The starting design is a helical minibinder of 86 residues, set against GTPase activating protein 1 from rice (Oryza sativa subsp. japonica).

Target sequence: MLGHLVGLVKVRVVRGVNLAVRDLRSSDPYVIVRMGKQKLKTRVIKKTTNPEWNDELTLSIEDPAVPVRLEVYDKDTFIDDAMGNAELDIRPLVEVVKMKIEGVADNTVVKKVVPNRQNCLAEESTIYISEGKVKQDVVLRLRDVECGEIELQLQWVDIPGSKGV

Starting design: MTLEELYEELMNDPDMAEEFALMSLEEHKKMAEKYKNSEDKLELFAILAVLAIQKVWSIFDEPDDTEDYKKMWESMEYFANKYLNQ

In silico complex, binder last:
């Protein structure tokens, strides 16, 4: 059944911040999350450039080296307008999962990923243990657009019977 | 039908995937009852449900405020929150 997967990543698309305008001083934004052949999308939030989706999308992880791509769109009757994109490397999250950390205080920070020229991080991203789960807070600066950031929360989920990472 | 057989059917038959995704939350919960005596199988069913429903959701080309969209989101959210956060 799911034997080719090493685990799942729950991607909580928390909010967009100062997203671009594409429709008469506003937008109807939604996010597409891609990884390999997987394509997931959020719900559309109408008439805002600061949407609070809080939508959780679940990625199946076969190869953590495959980048996660986010694409932001303005929902339109005819053609949806692009509102920027970003990439996310989940390998640092997987490295912490491999540590198999147990018995730590809630919200213990294990690893920090810093913004650089190679990634889309808008600020330092922390990987931490909360409620026995490995989680990561992420803020991405969108490319190919005049403005906008996307805030995410990632959580690793084990698959029962899987070998894991 | 085993969980593995259900998975293969949902991943390989688009009509079955759509039928599954459009079931009510009550119907999905009734299917999940078959696995309630095994935490692993129940969690695997929840994973399967989330993956199958969101695949249909992602290719569904309708206004996302329809009853069909609401049902799919309701079931996906229920199983993800209840079984994939524990």
């Amino acid at each position: 059944m799911l034997g080719h997967l090493v685990g799942l990543v729950k991607v909580r698309v928390v909010r967009g911040v100062n997203l671009a305008v594409r429709d008469l001083r506003s937008s109807d934004p939604y996010v597409i999350v891609r990884m390999g052949k997987q394509k997931l999308k959020t719900r559309v939030i109408k008439k805002t450039t600061n949407p609070e989706w809080n939508d959780e999308l679940t990625l199946s992880i076969e190869d953590p080296a495959v980048p996660v791509r986010l694409e932001v769109y303005d929902k339109d009757t005819f053609i949806d307008d692009a509102m920027g994109n970003a990439e996310l490397d989940i390998r640092p999250l997987v490295e912490v999962v491999k540590m198999k950390i147990e018995g730590v205080a809630d919200n213990t920070v294990v690893k920090k990923v810093v913004p650089n020229r190679q990634n889309c991080l808008a600020e330092e991203s922390t990987i931490y243990i909360s409620e026995g789960k490995v989680k990561q807070d992420v803020v991405l600066r969108l490319r190919d657009v005049e403005c906008g950031e996307i805030e995410l929360q990632l959580q690793w989920v084990d698959i029962p019977g899987s070998k894991g990472v | 039908m085993t969980l593995e057989e259900l998975y293969e059917e949902l991943m390989n038959d688009p009509d079955m995937a759509e039928e599954f995704a459009l079931m009510s939350l009550e119907e999905h919960k009734k299917m999940a009852e078959k696995y309630k005596n095994s935490e692993d199988k129940l969690e695997l069913f929840a994973i399967l449900a989330v993956l199958a429903i969101q695949k249909v959701w992602s290719i569904f080309d309708e206004p996302d405020d329809t009853e069909d969209y609401k049902k799919m989101w309701e079931s996906m959210e229920y199983f993800a929150n209840k079984y994939l956060n524990q």

All structures and binding effects described here are computed predictions, not laboratory measurements.

The binder's fourth helix supplies much of the interface. At one end, its Asp40, Glu43 and Leu44 gather around target Pro160, and its Ile47 meets target Leu8 and Ile159. Further along, its Gln54, Trp57 and Ser58 hydrogen-bond to the backbone of target strands. The first helix rests on target Met1 and Leu2, while Trp73 in the fifth lies against target Arg43 and Asp55. Each step makes replacements in the working design, meaning the best binder so far.

## Step 1: positions 51 and 58

With isoleucine in place of Leu51 and alanine in place of Ser58, predicted binding is neither stronger nor weaker. Position 51 stays at the fringe of target Ser60. Ala58 trades hydrogen bonds to the backbone of target Lys39 and Lys41 for packing against Lys39 and Leu40, possibly an even exchange. Neither replacement is kept.

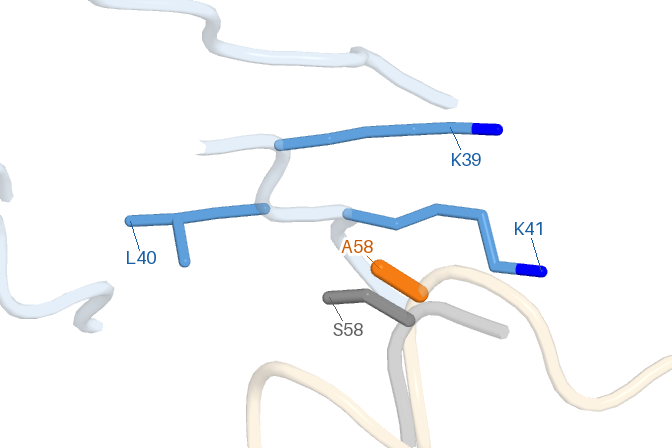
Alanine (orange) in place of Ser58 (gray), with target Lys39, Leu40 and Lys41 in blue. Dashes in these pictures mark polar contacts in a single prediction; some don't hold up in repeat predictions, and the text doesn't count them.

## Step 2: positions 7 and 47

Modelled binding with isoleucine in place of Tyr7 and tryptophan in place of Ile47 falls far below the working design's. Ile7 still meets target Met1 and Leu2. Trp47 keeps target Leu8 but leaves Ile159 for Lys10, Thr58 and Val157, and the binder shifts. The bulky ring may force that movement, though either replacement could be responsible. Both are dropped.

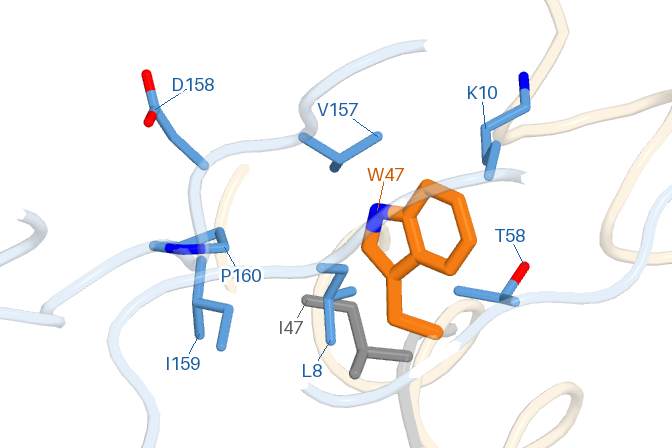
Tryptophan in place of Ile47, with target Leu8, Lys10, Thr58, Val157 and Ile159.

## Step 3: positions 58 and 73

The binder with alanine in place of Ser58 and leucine in place of Trp73 is predicted to underperform the working design, and is set aside. Ala58 packs as before, but Leu73 loses the tryptophan's hold on target Arg43 and Asp55, and the pose moves. Since alanine was tolerated earlier, losing the broad aromatic face is the likelier cause.

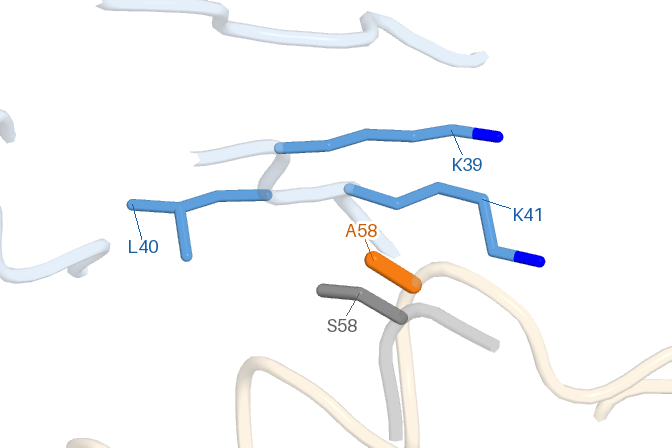
Alanine in place of Ser58, beside target Lys39, Leu40 and Lys41.

## Step 4: positions 7 and 57

Phenylalanine in place of Tyr7 and tyrosine in place of Trp57 leave expected binding about the same. Phe7 retains target Met1 and Leu2, suggesting the hydroxyl is dispensable. Tyr57 still leans on target Lys41, but loses the bond to its backbone and the contact with Arg43. A new salt bridge from binder Glu77 to that arginine may compensate. The working design stands.

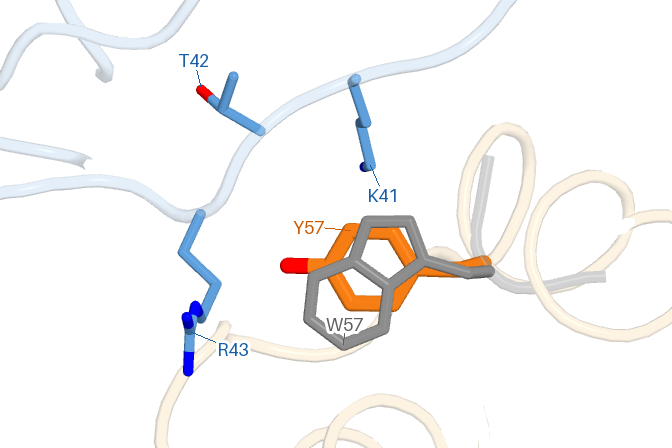
Tyrosine in place of Trp57, with target Lys41, Thr42 and Arg43.

## Step 5: positions 40 and 60

With glutamate in place of Asp40 and methionine in place of Phe60, computed binding probably falls short of the working design's, so neither is kept. Position 40 still touches target Pro160, and the backbone at 60 still bonds to target Lys41. Binder Asn85 loses its bond to target Lys133, but the contacts offer no clear explanation.

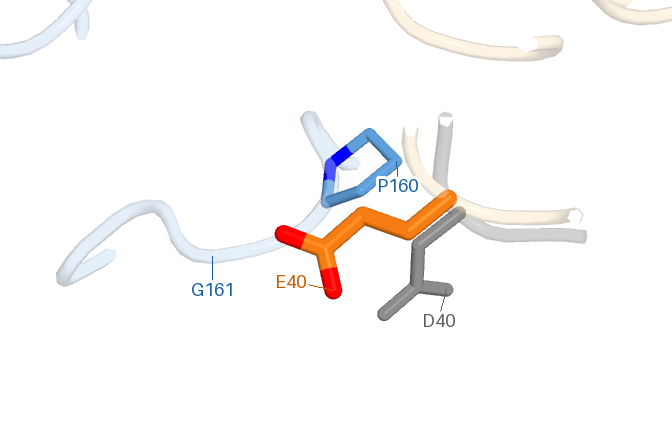
Glutamate in place of Asp40, near target Pro160 and Gly161.

## Step 6: positions 51 and 86

The binder with tyrosine in place of Leu51 and histidine in place of Gln86 is predicted to trail the working design by a wide margin. Tyr51 presses on target Ser60, which leucine only grazed, and the His86 backbone gains a bond to target Lys133. However, binder Tyr7, Leu44 and Gln54 lose their packing on target Leu2, Pro160 and Thr58, respectively. A ring at 51 may wedge the surfaces apart. The pair is discarded.

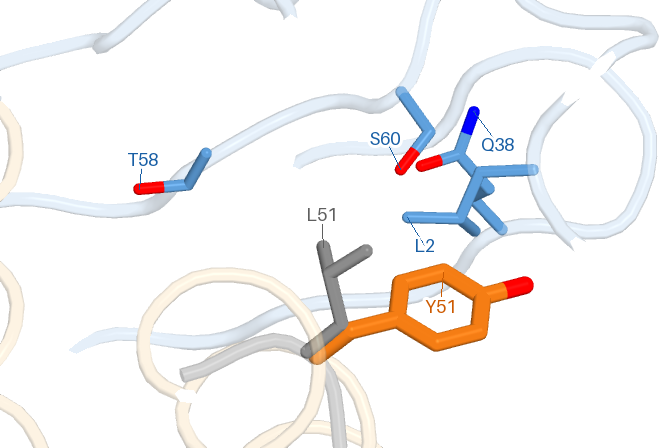
Tyrosine in place of Leu51, with target Leu2, Gln38, Thr58 and Ser60.

## Step 7: positions 40 and 60

Phenylalanine in place of Asp40 and serine in place of Phe60 make the modelled binding neither tighter nor looser. Phe40 adds target Gly161 to the existing Pro160 contact. Ser60 keeps the bond to target Lys41, which uses the binder's backbone and so needs no ring. Neither carries forward.

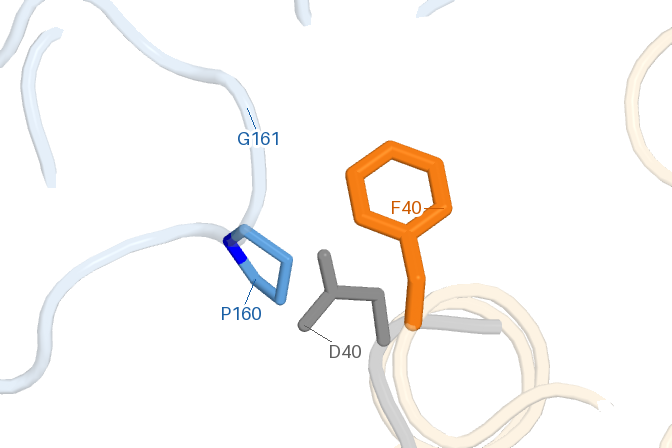
Phenylalanine in place of Asp40, near target Pro160 and Gly161.

## Step 8: positions 4 and 30

Predicted binding with asparagine in place of Glu4 and glutamate in place of Lys30 parallels that of the working design, which stays. The shorter Asn4 keeps the hydrogen bond to the backbone of target Met1 but no longer packs against it. Position 30 has no lasting target contact with either charge.

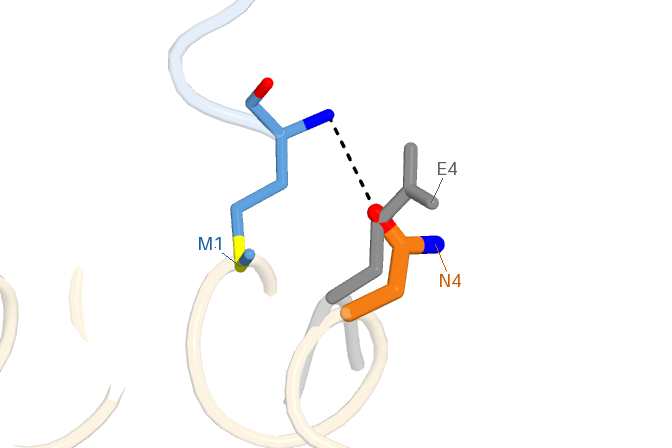
Asparagine in place of Glu4, beside target Met1.

## Step 9: positions 4 and 58

The binder with asparagine in place of Glu4 and alanine in place of Ser58 is predicted to outbind the working design, and succeeds it. Here Asn4 lets go of target Met1, while Ala58 again exchanges hydrogen bonds for packing on target Lys39 and Leu40. Alanine favors helices and suits a close nonpolar contact. Still, both replacements appeared earlier in pairs that brought no gain, so neither earns sole credit.

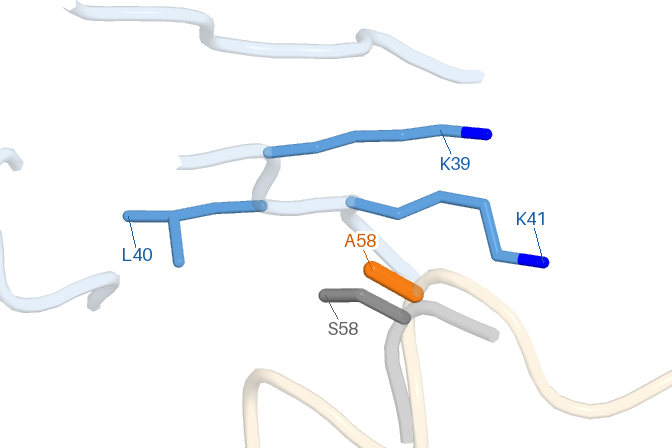
Alanine in place of Ser58, with target Lys39, Leu40 and Lys41.

## Step 10: positions 43 and 48

Lysine in place of Glu43 and isoleucine in place of Leu48 give a stronger predicted binder, and both are kept. Lys43 preserves the packing on target Pro160 and adds a hydrogen bond to the backbone of target Asp158. Its amine can donate such a bond, unlike a carboxylate, and may better suit the acidic neighbor. Ile48 touches target Leu2 as leucine did, and binder Leu51 settles onto target Thr58. The two replacements' contributions cannot be separated.

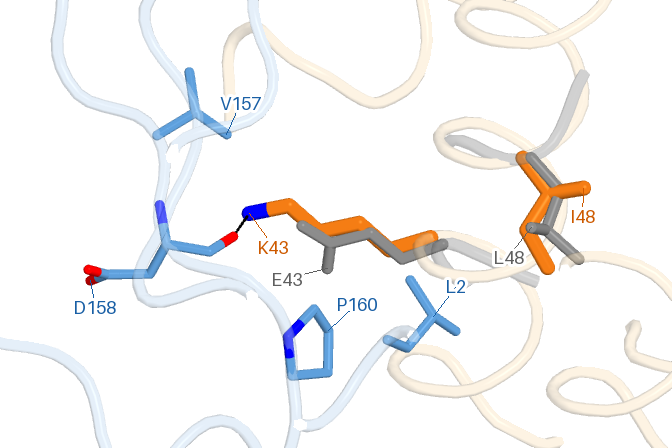
Lysine in place of Glu43 and isoleucine in place of Leu48, with target Leu2, Asp158 and Pro160.

## Step 11: positions 7 and 61

With lysine in place of Tyr7 and histidine in place of Asp61, computed binding drops far below the working design's. Lys7 keeps target Leu2 and adds Met1, but brings a charge to these nonpolar residues. His61 forfeits the aspartate's salt bridge to target Lys75, and binder Leu51 lifts off target Thr58 and Ser60. Either replacement could be costly, and neither is retained.

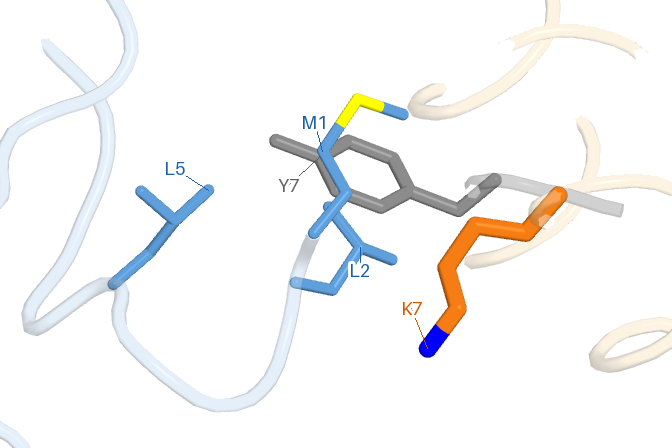
Lysine in place of Tyr7, with target Met1, Leu2 and Leu5.

## Step 12: position 69

The binder with methionine in place of Tyr69 is expected to slightly outbind the working design, and takes over. Tyrosine only brushed target Lys41, and methionine makes no stable target contact. Binder Phe60 loses its bond to target Lys41, and binder Asp64 its packing on target Val44, so the contacts do not explain the small gain.

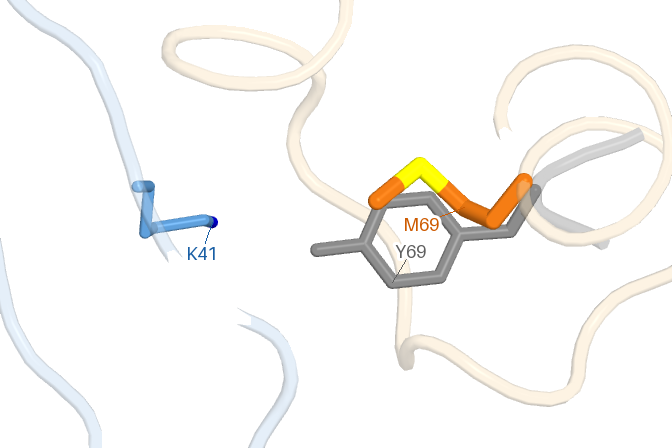
Methionine in place of Tyr69, with target Lys41.

## Step 13: position 8

Asparagine in place of Glu8 neither strengthens nor weakens predicted binding, and is not adopted. Glutamate scarcely reached target Gly3 and asparagine finds no steady partner, so there seems little to lose here.

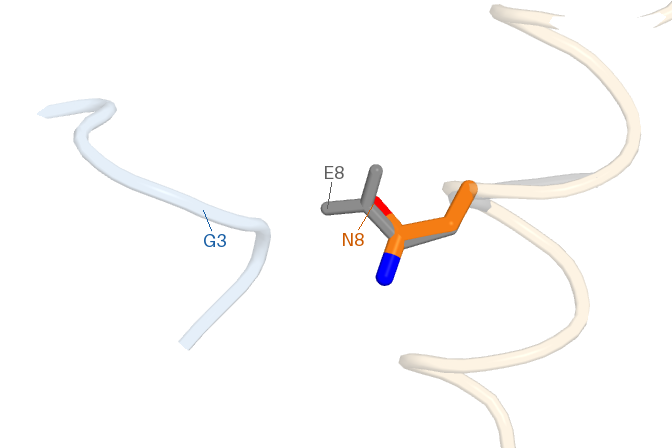
Asparagine in place of Glu8, with target Gly3.

## Step 14: position 58

Modelled binding with tryptophan in place of Ala58 is weaker than the working design's. The ring adds target Ile32 and Lys41 to alanine's partners, Lys39 and Leu40. Further up the helix, however, binder Leu44 loses target Met1 and Leu2. Bulk at 58 may disturb how the rest of the helix sits, outweighing the extra local contact. Alanine stays.

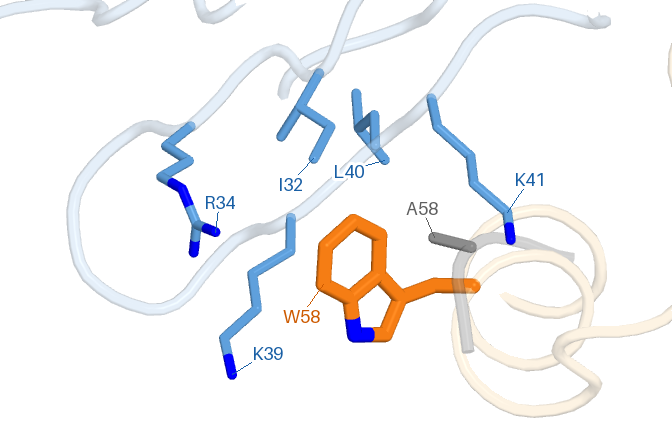
Tryptophan in place of Ala58, with target Ile32, Lys39, Leu40 and Lys41.

## Step 15: positions 7 and 40

The binder with phenylalanine in place of Tyr7 and glutamate in place of Asp40 matches the working design in predicted strength. Phe7 holds target Leu2 and swaps Leu5 for Met1, while Glu40 remains on target Pro160. Binder Lys43 loses its bond to target Asp158, perhaps offset by new bonds from binder Glu8 to the target's N-terminal backbone. Neither conservative replacement is kept.

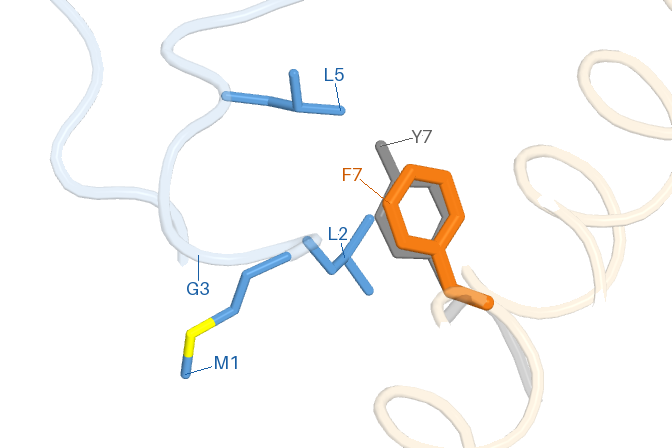
Phenylalanine in place of Tyr7, with target Met1, Leu2, Gly3 and Leu5.

## Step 16: positions 8 and 76

Alanine in place of Glu8 and histidine in place of Met76 leave computed binding level. Both positions previously only skimmed the target. Now Ala8 rests on target Met1 and His76 bonds to the backbone of target Glu56. Losses elsewhere, including the bond from binder Asn4 to target Leu2, may cancel these additions. The working design is unchanged.

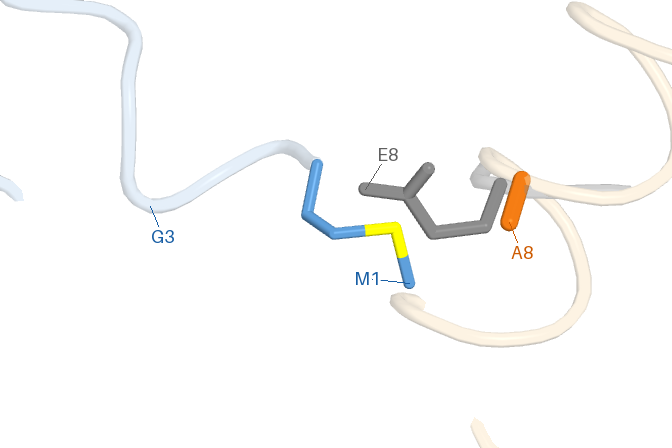
Alanine in place of Glu8, with target Met1 and Gly3.

## Step 17: positions 47 and 51

Expected binding with tyrosine in place of Ile47 and asparagine in place of Leu51 parallels the working design's. Tyr47 keeps target Leu8 and Ile159, leaves Leu2, and reaches Met1, Leu5 and Ser60. Both new side chains hydrogen-bond to target Ser60, while leucine's packing there and on target Thr58 disappears. The smaller residue at 51 may make room for the ring. The pair is not taken forward.

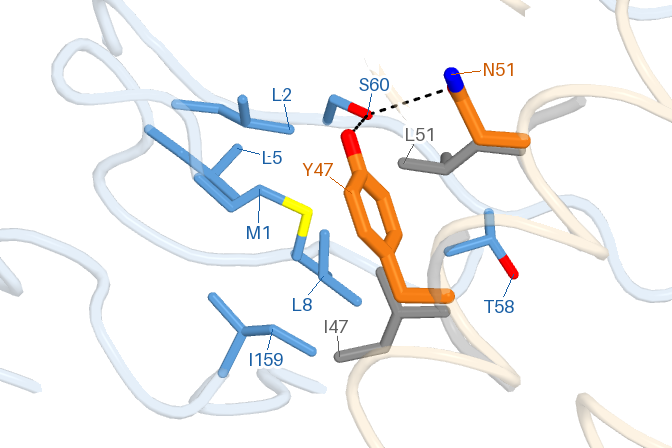
Tyrosine in place of Ile47 and asparagine in place of Leu51, with target Leu5, Leu8, Thr58, Ser60 and Ile159.

## Step 18: positions 23 and 38

The binder with leucine in place of Met23 and aspartate in place of Ser38 is predicted to match the working design, which stands. Both sit in loops without lasting target contact before or after, consistent with the lack of effect.

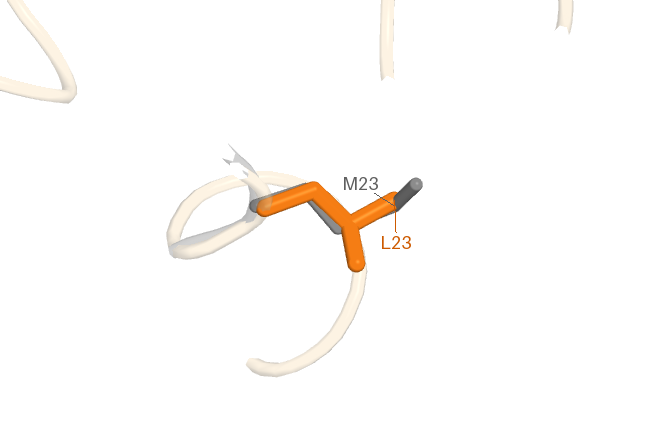
Leucine in place of Met23, with no target residue near enough to show.

## Step 19: positions 40 and 84

With glutamate in place of Asp40 and phenylalanine in place of Leu84, modelled binding is neither stronger nor weaker. Position 40 stays on target Pro160. Phe84 gives up a backbone hydrogen bond to target Lys10 and lies against target Leu8, Thr58 and Val157, apparently a balanced trade. Neither is kept.

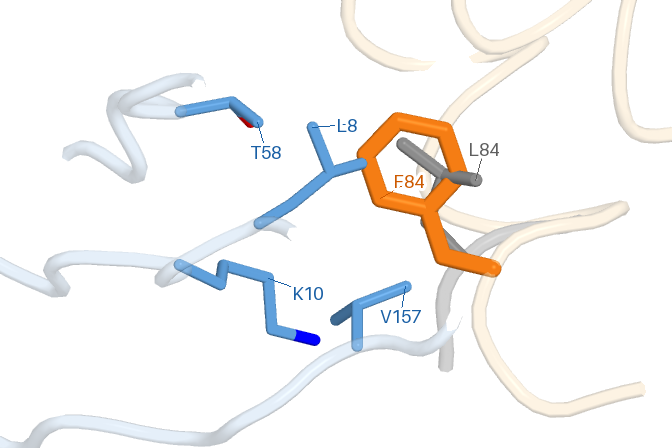
Phenylalanine in place of Leu84, with target Leu8, Lys10, Thr58 and Val157.

## The resulting design and what the target wants

The best design overall comes from step 12. It carries Asn4, Lys43, Ile48, Ala58 and Met69, and is predicted to bind far better than the start, with a confidently modelled interface.

Final design: MTLNELYEELMNDPDMAEEFALMSLEEHKKMAEKYKNSEDKLKLFAIIAVLAIQKVWAIFDEPDDTEDMKKMWESMEYFANKYLNQ

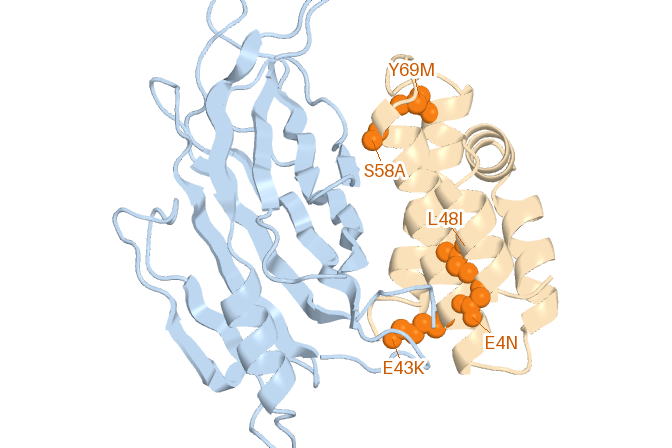
The final complex, with the target pale blue, the binder pale orange and side chains that differ from the start as orange spheres.

The predictions favor nonpolar side chains at binder positions 44, 47 and 48, covering target Met1, Leu2, Leu8, Ile159 and Pro160, with tyrosine or phenylalanine alongside at binder position 7. They favor lysine at binder position 43, reaching the backbone of target Asp158, and a small alanine at binder position 58 against target Lys39 and Leu40, although each entered as part of a pair. Methionine at binder position 69 adds a slight, unexplained advantage.

Along the target's strands, the preferred models keep backbone hydrogen bonds from binder Gln54 to target Thr58 and from binder Trp57 to target Lys41, though tyrosine appears tolerable at 57. They also keep the broad ring of binder Trp73 over target Arg43 and Asp55. Binder positions 8 and 40 accept varied chemistry with little predicted reward.

The clearest thing to avoid in the binder is tryptophan at 58. Paired replacements also cast suspicion on isoleucine or lysine at 7, tryptophan at 47, tyrosine at 51, leucine at 73 and loss of the acid at 61. Overall, the predictions favor side chains that let the whole fourth helix stay seated over bulkier ones that add contact at a single spot.